# Nanobody variants against a DUF3006 domain-containing protein from Desulfosporosinus

Target sequence: MLVVFEREEDNHKAVLERSDGTTFDVDRAQIPEAAQPGDCLDIQADGKIILVPEETKKRKERVKKLMDELWE

Starting nanobody, numbered sequentially along the chain: EVQLVESGGGLVQPGGSLRLSCAASGFTFTKYWMAWFRQAPGKEREFVAESFGSLLTVYGASVVGRFTMSRDDSKNTVYLQMNSLRAEDTAVYYCAAKYSDSYDPNPDYWGQGTLVTVSS

Here is the predicted structure of the unmutated complex.
Amino acid sequence: MLVVFEREEDNHKAVLERSDGTTFDVDRAQIPEAAQPGDCLDIQADGKIILVPEETKKRKERVKKLMDELWE
Amino acid sequence: EVQLVESGGGLVQPGGSLRLSCAASGFTFTKYWMAWFRQAPGKEREFVAESFGSLLTVYGASVVGRFTMSRDDSKNTVYLQMNSLRAEDTAVYYCAAKYSDSYDPNPDYWGQGTLVTVSS
Repeated sequence: MLVVFEREEDNHKAVLERSDGTTFDVDRAQIPEAAQPGDCLDIQADGKIILVPEETKKRKERVKKLMDELWE
Repeated sequence: EVQLVESGGGLVQPGGSLRLSCAASGFTFTKYWMAWFRQAPGKEREFVAESFGSLLTVYGASVVGRFTMSRDDSKNTVYLQMNSLRAEDTAVYYCAAKYSDSYDPNPDYWGQGTLVTVSS
């Protein structure tokens, strides 16, 4: 399942957002060490969470396109 | 035929506890993520808990620390232990199943629901 890493909280929790806009918390240790806020992640069948850089790139391109259209 | 059958709902006083069960049949249970949702009268359906296989279980903000979801693959059953119940927890509780090899957050199957009433 695709989620977005929204933010890290002080208690070593990561806030993840589903495509429907709902959020939930996981332990920061359960997501890749290289993950940063704004990155897309995929929850695997067994519950392992991985980075999906191509989805992160697509998300950044969509946001850039929307911002360009707003200023045009 | 896929079936999800919830049980264990009823009337409970504030601060009380209930344990819900959901018996699943008609699909390969271990290939599905299992979840609990609830719907109060006049409100949208709310996420309660989801089990993503063996490594990850997550909770809605309104229930975290009070509710515990567990899964027994040998019985094709999921449970929801509800502690410190409040009037705001009054709802129909639904069991749901989603194929684990999907990007989509939407469940594939739903149970009929079990009513939980928290009232003095």

All structures and binding effects here come from computation rather than measurement.

## Variant 1

What does p.Phe52Gln/p.Gly53Arg do to the starting binder?

The predicted effect is strongly negative, and no reliable pose emerges. In CDR2, Phe52 originally packs against target Met1 and Ile43, while Gly53 grazes target Ala45 and Asp46. Lost hydrophobic packing or crowding by arginine could be responsible. The starting design remains the incumbent.

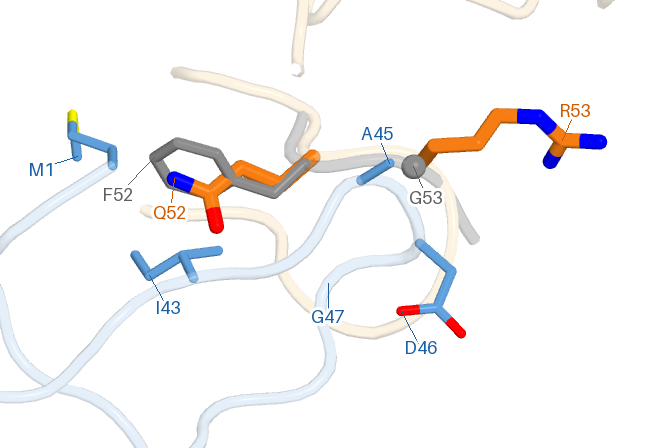
Variant p.Phe52Gln/p.Gly53Arg laid onto the earlier pose near target Met1, Ile43 and Ala45, with old side chains gray, new ones orange and target residues blue. The close-ups each come from a single predicted structure, whose polar contacts are dashed; only those that persist from model to model count as bonds in the text.

## Variant 2

How does p.Phe52Met/p.Tyr103Trp fare?

Its predicted effect is positive, making it the incumbent. Met52 trades target Met1 for Phe24, keeping Ile43 and a backbone hydrogen bond to Gly47. In CDR3, Trp103 retains tyrosine's packing on target Met1 and Leu2, reaches Asp42 and Glu55, and hydrogen-bonds to Asp42. Methionine's flexibility and the larger ring may both help.

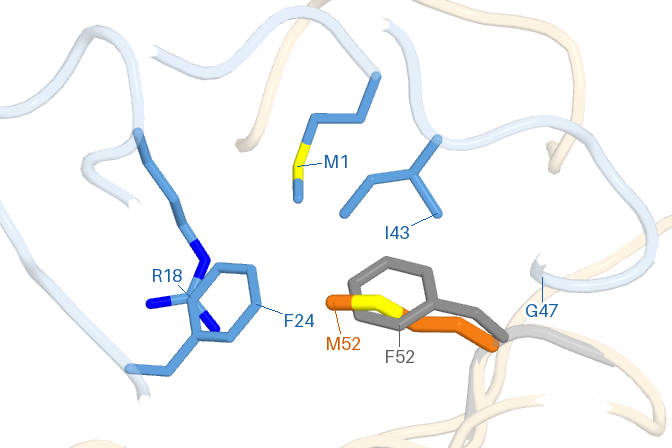
Swap p.Phe52Met beside target Met1, Phe24 and Ile43.

## Variant 3

What follows from p.Ser102Arg/p.Trp103Leu?

The predicted effect is neutral, so the incumbent stays. Arg102, like serine, only brushes target Met1. Leu103 replaces tryptophan's contacts with a backbone hydrogen bond to target Leu2, and binder Phe47 gains packing on target Arg18. Tryptophan's contacts appear replaceable in this combination.

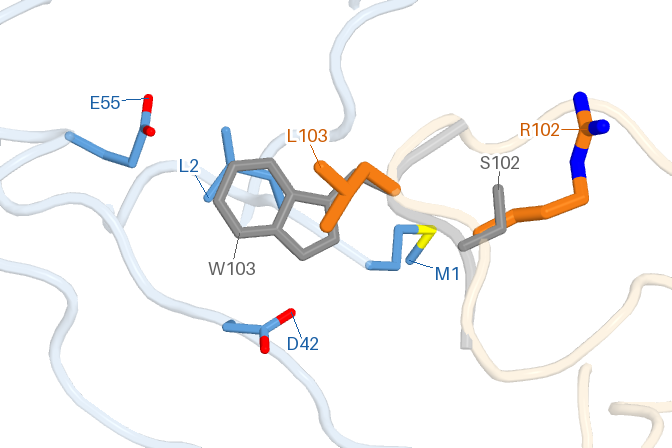
Swaps p.Ser102Arg/p.Trp103Leu near target Met1, Leu2 and Asp42.

## Variant 4

How does p.Val58Leu/p.Lys98Arg compare?

Here the predicted effect is negative. Residue 58 still packs on target Phe24, and residue 98 still skims Met1. However, binder Glu50 loses its salt bridge to target Arg18, Met52 leaves target Phe24, and Leu56 leaves target Ile49. The longer leucine may displace its neighbors.

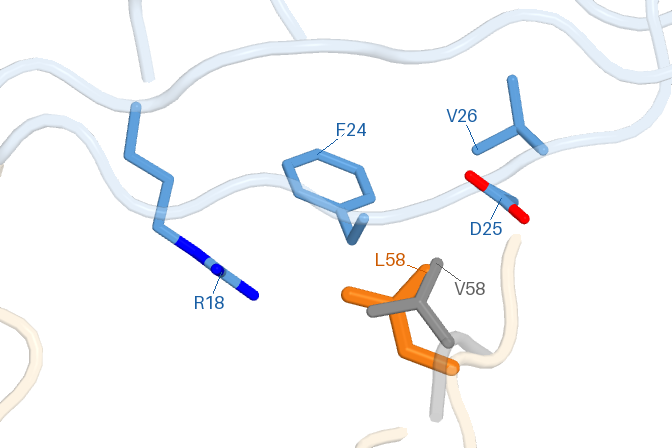
Swap p.Val58Leu beside target Arg18, Phe24 and Val26.

## Variant 5

What happens with p.Gly53Ala/p.Leu55Val?

A strongly negative effect is predicted, without a dependable pose. The incumbent's Gly53 lies beside the target's Ala45–Asp46 loop, and its Leu55 packs along target Asp46, Gly47 and Lys48. An added methyl group or valine's branching near the backbone could disturb this fit.

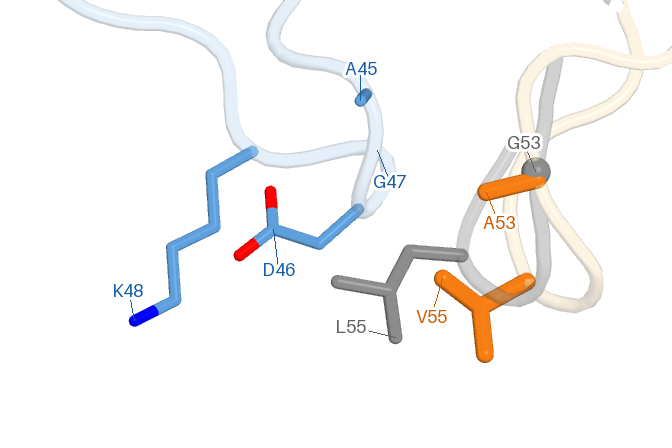
Swaps p.Gly53Ala/p.Leu55Val near target Ala45, Asp46, Gly47 and Lys48.

## Variant 6

Where does p.Met52Phe/p.Trp103Ile lead?

The predicted effect is negative. Phe52 keeps methionine's contacts and adds target Met1, while binder Leu56 gains target Gln30. Ile103, however, makes no lasting contact. That loss may matter, since isoleucine lacks the backbone bond that leucine makes in variant 3.

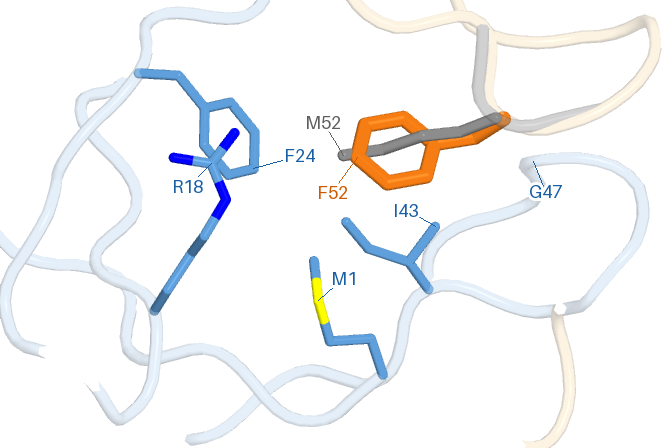
Swap p.Met52Phe beside target Met1, Phe24 and Ile43.

## Variant 7

What is the effect of p.Leu56Met/p.Tyr59Pro?

It is predicted to be strongly negative. Met56 keeps target Val26, Ile43 and Ile49 but exchanges Gly47 for Gln30. Pro59 loses tyrosine's glancing contact with target Phe24, and binder Trp103 releases target Met1 and Asp42. Proline, lacking a backbone NH, may distort the binder's strand.

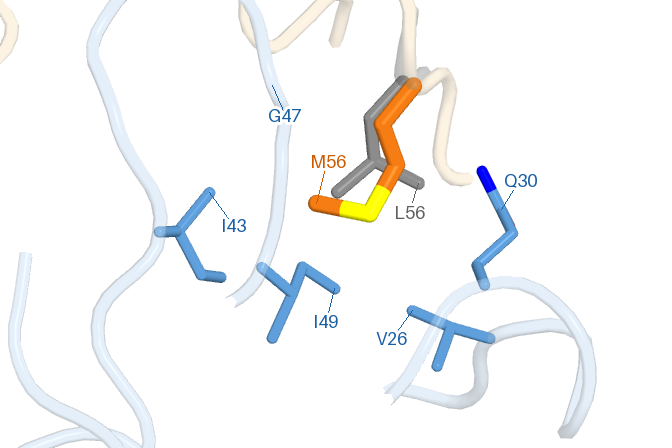
Swap p.Leu56Met among target Val26, Gln30, Ile43 and Ile49.

## Variant 8

How does the binder respond to p.Leu55Ala/p.Trp103Phe?

The prediction is a negative effect. Ala55 preserves the backbone's hydrogen bonds to target Gln30 and Asp46 but no longer packs on Asp46 or Lys48. Phe103 merely grazes target Met1 and cannot donate tryptophan's side-chain hydrogen bond. Either reduction could explain the result.

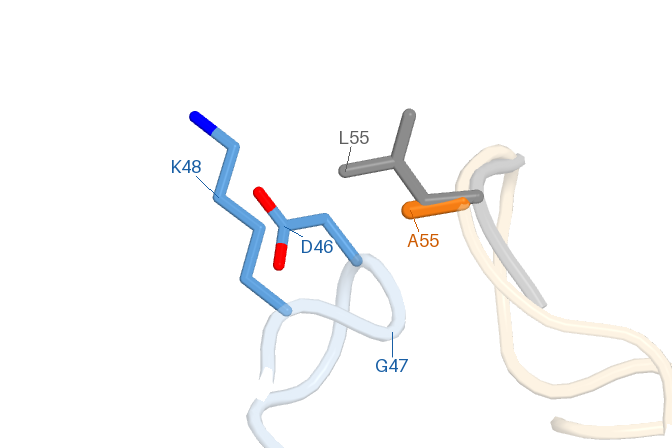
Swap p.Leu55Ala beside target Asp46, Gly47 and Lys48.

## Variant 9

What comes of p.Met52Tyr/p.Pro105Asn?

This pair has a negative predicted effect. Tyr52 trades target Phe24 for Met1 and hydrogen-bonds to Arg18. Asn105 keeps target Arg18 and replaces proline's packing on Asp20 with a hydrogen bond. Meanwhile, binder Trp103 loses target Met1 and Asp42. New polar bonds may repay little because they compete with water.

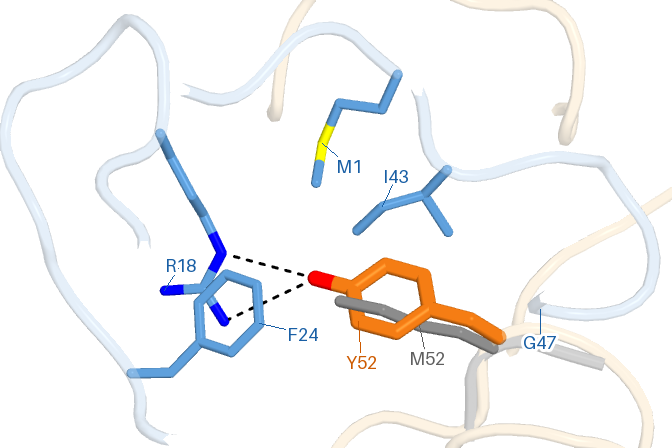
Swap p.Met52Tyr beside target Met1, Arg18 and Phe24.

## Variant 10

How does p.Trp33Phe/p.Leu55Asn perform?

Its predicted effect is strongly negative. In CDR1, Phe33 trades target Met1 for Gln44 and lacks the indole NH that bonds to Ala45's backbone. Asn55 still hydrogen-bonds to target Gln30 and Asp46 but loses leucine's packing. Binder Ser54 also loses its backbone bond to target Asp46. Both swaps plausibly loosen the grip on this loop.

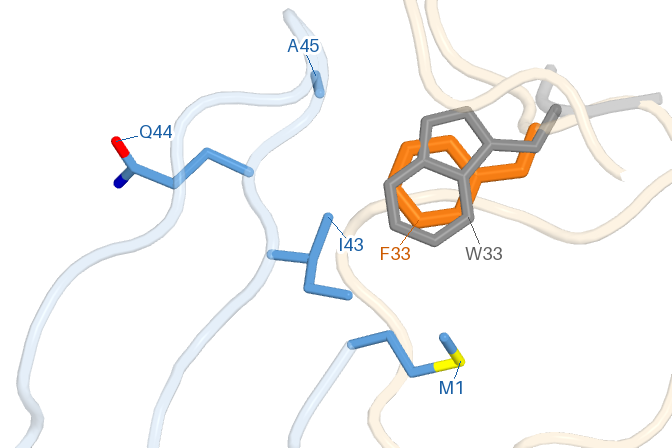
Swap p.Trp33Phe beside target Met1, Ile43, Gln44 and Ala45.

## Variant 11

What does p.Leu56Phe/p.Ser102Thr bring?

The predicted effect is strongly negative, with no trustworthy pose. The incumbent's Leu56 sits among target Val26, Ile43, Gly47 and Ile49, where a rigid ring may not fit. Ser102 hardly meets the target, making its swap the less likely cause.

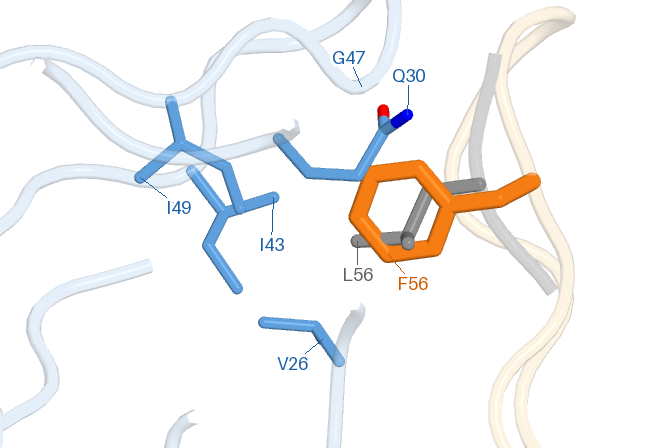
Swap p.Leu56Phe among target Val26, Ile43, Gly47 and Ile49.

## Variant 12

What results from p.Val58Ala/p.Ser100Asp?

A negative effect is predicted. Residues 58 and 100 still pack on target Phe24 and Ala45, respectively, and binder Phe47 gains target Arg18. These contacts do not explain the decline, though alanine offers less hydrophobic surface and aspartate adds a charge.

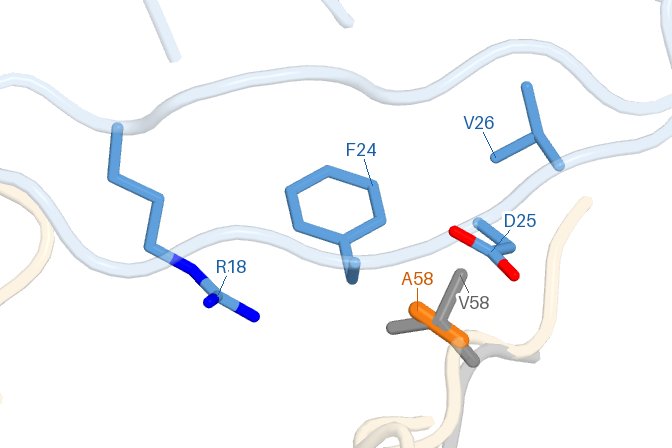
Swap p.Val58Ala beside target Arg18, Phe24 and Val26.

## Variant 13

How does p.Trp33Leu/p.Trp103Leu turn out?

The predicted effect is strongly negative, and the pose is unresolved. Since Leu103 is tolerated in variant 3, suspicion falls on Leu33. It can supply neither tryptophan's broad face against target Met1, Ile43 and Ala45 nor its hydrogen bond.

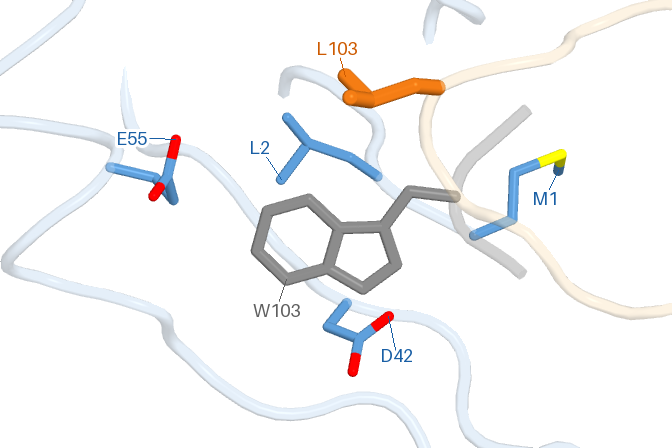
Swap p.Trp103Leu, with the variant laid onto the earlier pose near target Met1, Leu2 and Asp42.

## Variant 14

What about p.Leu56Phe/p.Tyr59Phe?

Prediction gives a strongly negative effect and no reliable pose. Binder Tyr59 only skims target Phe24, and its swap removes just a hydroxyl group. Phe56 is shared with variant 11, strengthening the inference that a ring overfills the space between target Val26, Ile43 and Ile49.

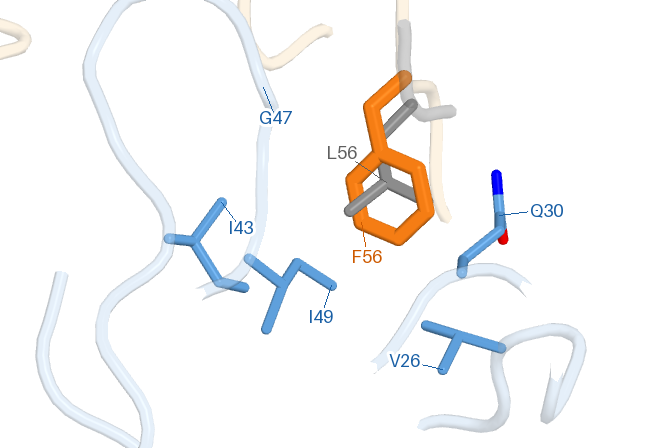
Swap p.Leu56Phe near target Val26, Gln30, Ile43 and Ile49.

## Variant 15

What does p.Leu55Val/p.Lys98Glu do?

The predicted effect is strongly negative. Val55 retains its backbone bonds but stops packing on target Asp46, while Glu98, like lysine, only grazes Met1. Binder Met52, Leu56 and Trp103 lose target Phe24, Val26 and Met1, respectively, despite some gains elsewhere. The shorter side chain or the charge reversal on approach to an acidic target could be responsible.

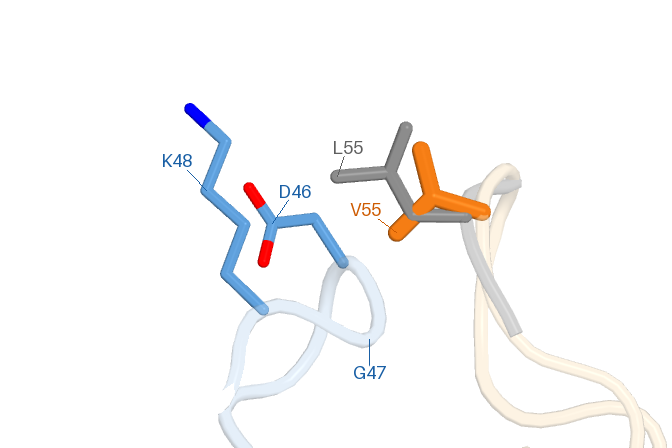
Swap p.Leu55Val beside target Asp46, Gly47 and Lys48.

## Variant 16

How does p.Gly53Leu/p.Leu55Ile fare?

Its predicted effect is strongly negative, leaving no credible pose. Leucine adds bulk beside target Ala45 and Asp46, and isoleucine reshapes the side chain lying along Asp46 to Lys48. Every Gly53 replacement tried loses the pose, suggesting little room there, although each comes with another swap.

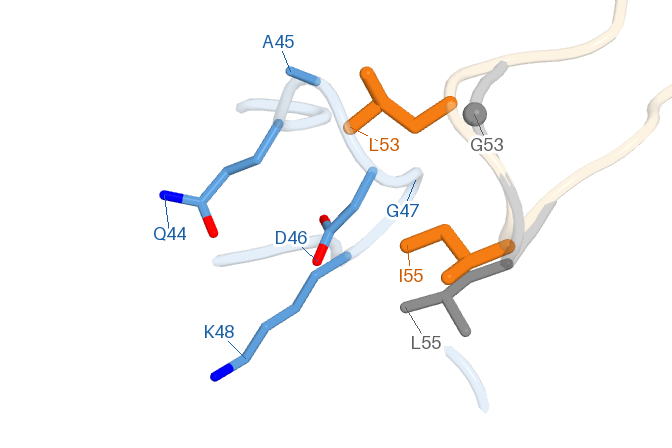
Variant p.Gly53Leu/p.Leu55Ile laid onto the earlier pose near target Ala45, Asp46, Gly47 and Lys48.

## Variant 17

What follows from p.Leu56Ile/p.Ser102Tyr?

The predicted effect is positive, and this variant becomes the incumbent. Ile56 keeps leucine's partners, and Tyr102, like serine, only brushes target Met1. Binder Gly53 and Ser100 gain backbone hydrogen bonds to target Ala45 and Met1, respectively, and Trp103 reaches target Arg18. Binder Met52 releases target Ile43 and Gly47, and Glu50 loses its salt bridge. A resettling of the loops may explain the gain, but neither swap is tested alone.

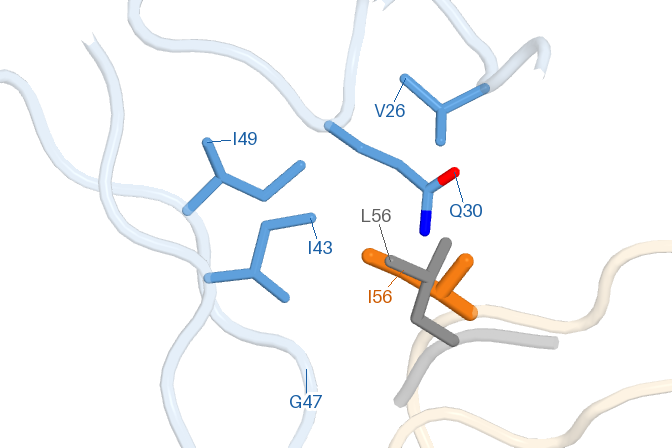
Swap p.Leu56Ile among target Val26, Ile43, Gly47 and Ile49.

## What this target wants from a binder

The best design is variant 17, carrying p.Phe52Met/p.Leu56Ile/p.Ser102Tyr/p.Tyr103Trp. It is predicted to improve on the start, with moderate confidence in the modelled interface.

Final sequence: EVQLVESGGGLVQPGGSLRLSCAASGFTFTKYWMAWFRQAPGKEREFVAESMGSLITVYGASVVGRFTMSRDDSKNTVYLQMNSLRAEDTAVYYCAAKYSDYWDPNPDYWGQGTLVTVSS

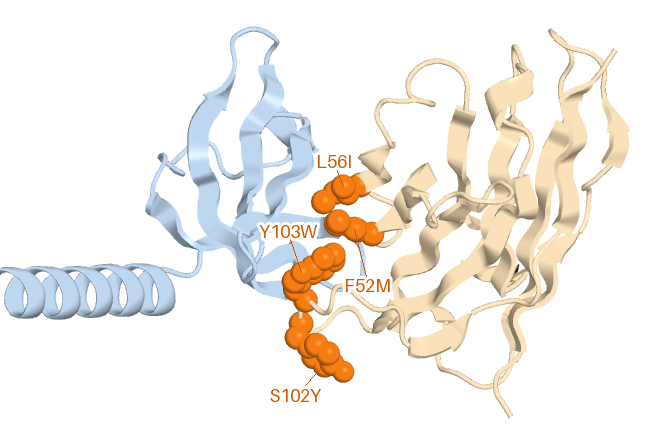
The final complex, with the target pale blue, the binder pale orange and side chains that differ from the start as orange spheres.

The predictions favor a close hold on the target's Ala45–Asp46 loop. Binder Trp33 supplies a broad ring and a hydrogen bond, while Gly53, Ser54 and Leu55 bond through their backbones. Glycine appears best at 53, and leucine at 55, where it covers target Asp46 to Lys48.

Nearby, the predictions favor medium aliphatic side chains: isoleucine or leucine at 56 against target Val26, Ile43 and Ile49, and Met52 and Val58 against target Phe24. CDR3 appears more adaptable. Ser100 bonds to target Met1's backbone, and Trp103 finishes against target Met1, Arg18 and Asp20, hydrogen-bonding to the last.

Because swaps come in pairs, the cautions are inferences: avoid a side chain at 53, a ring at 56, a smaller residue at 33, shorter or polar residues at 55, and proline at 59.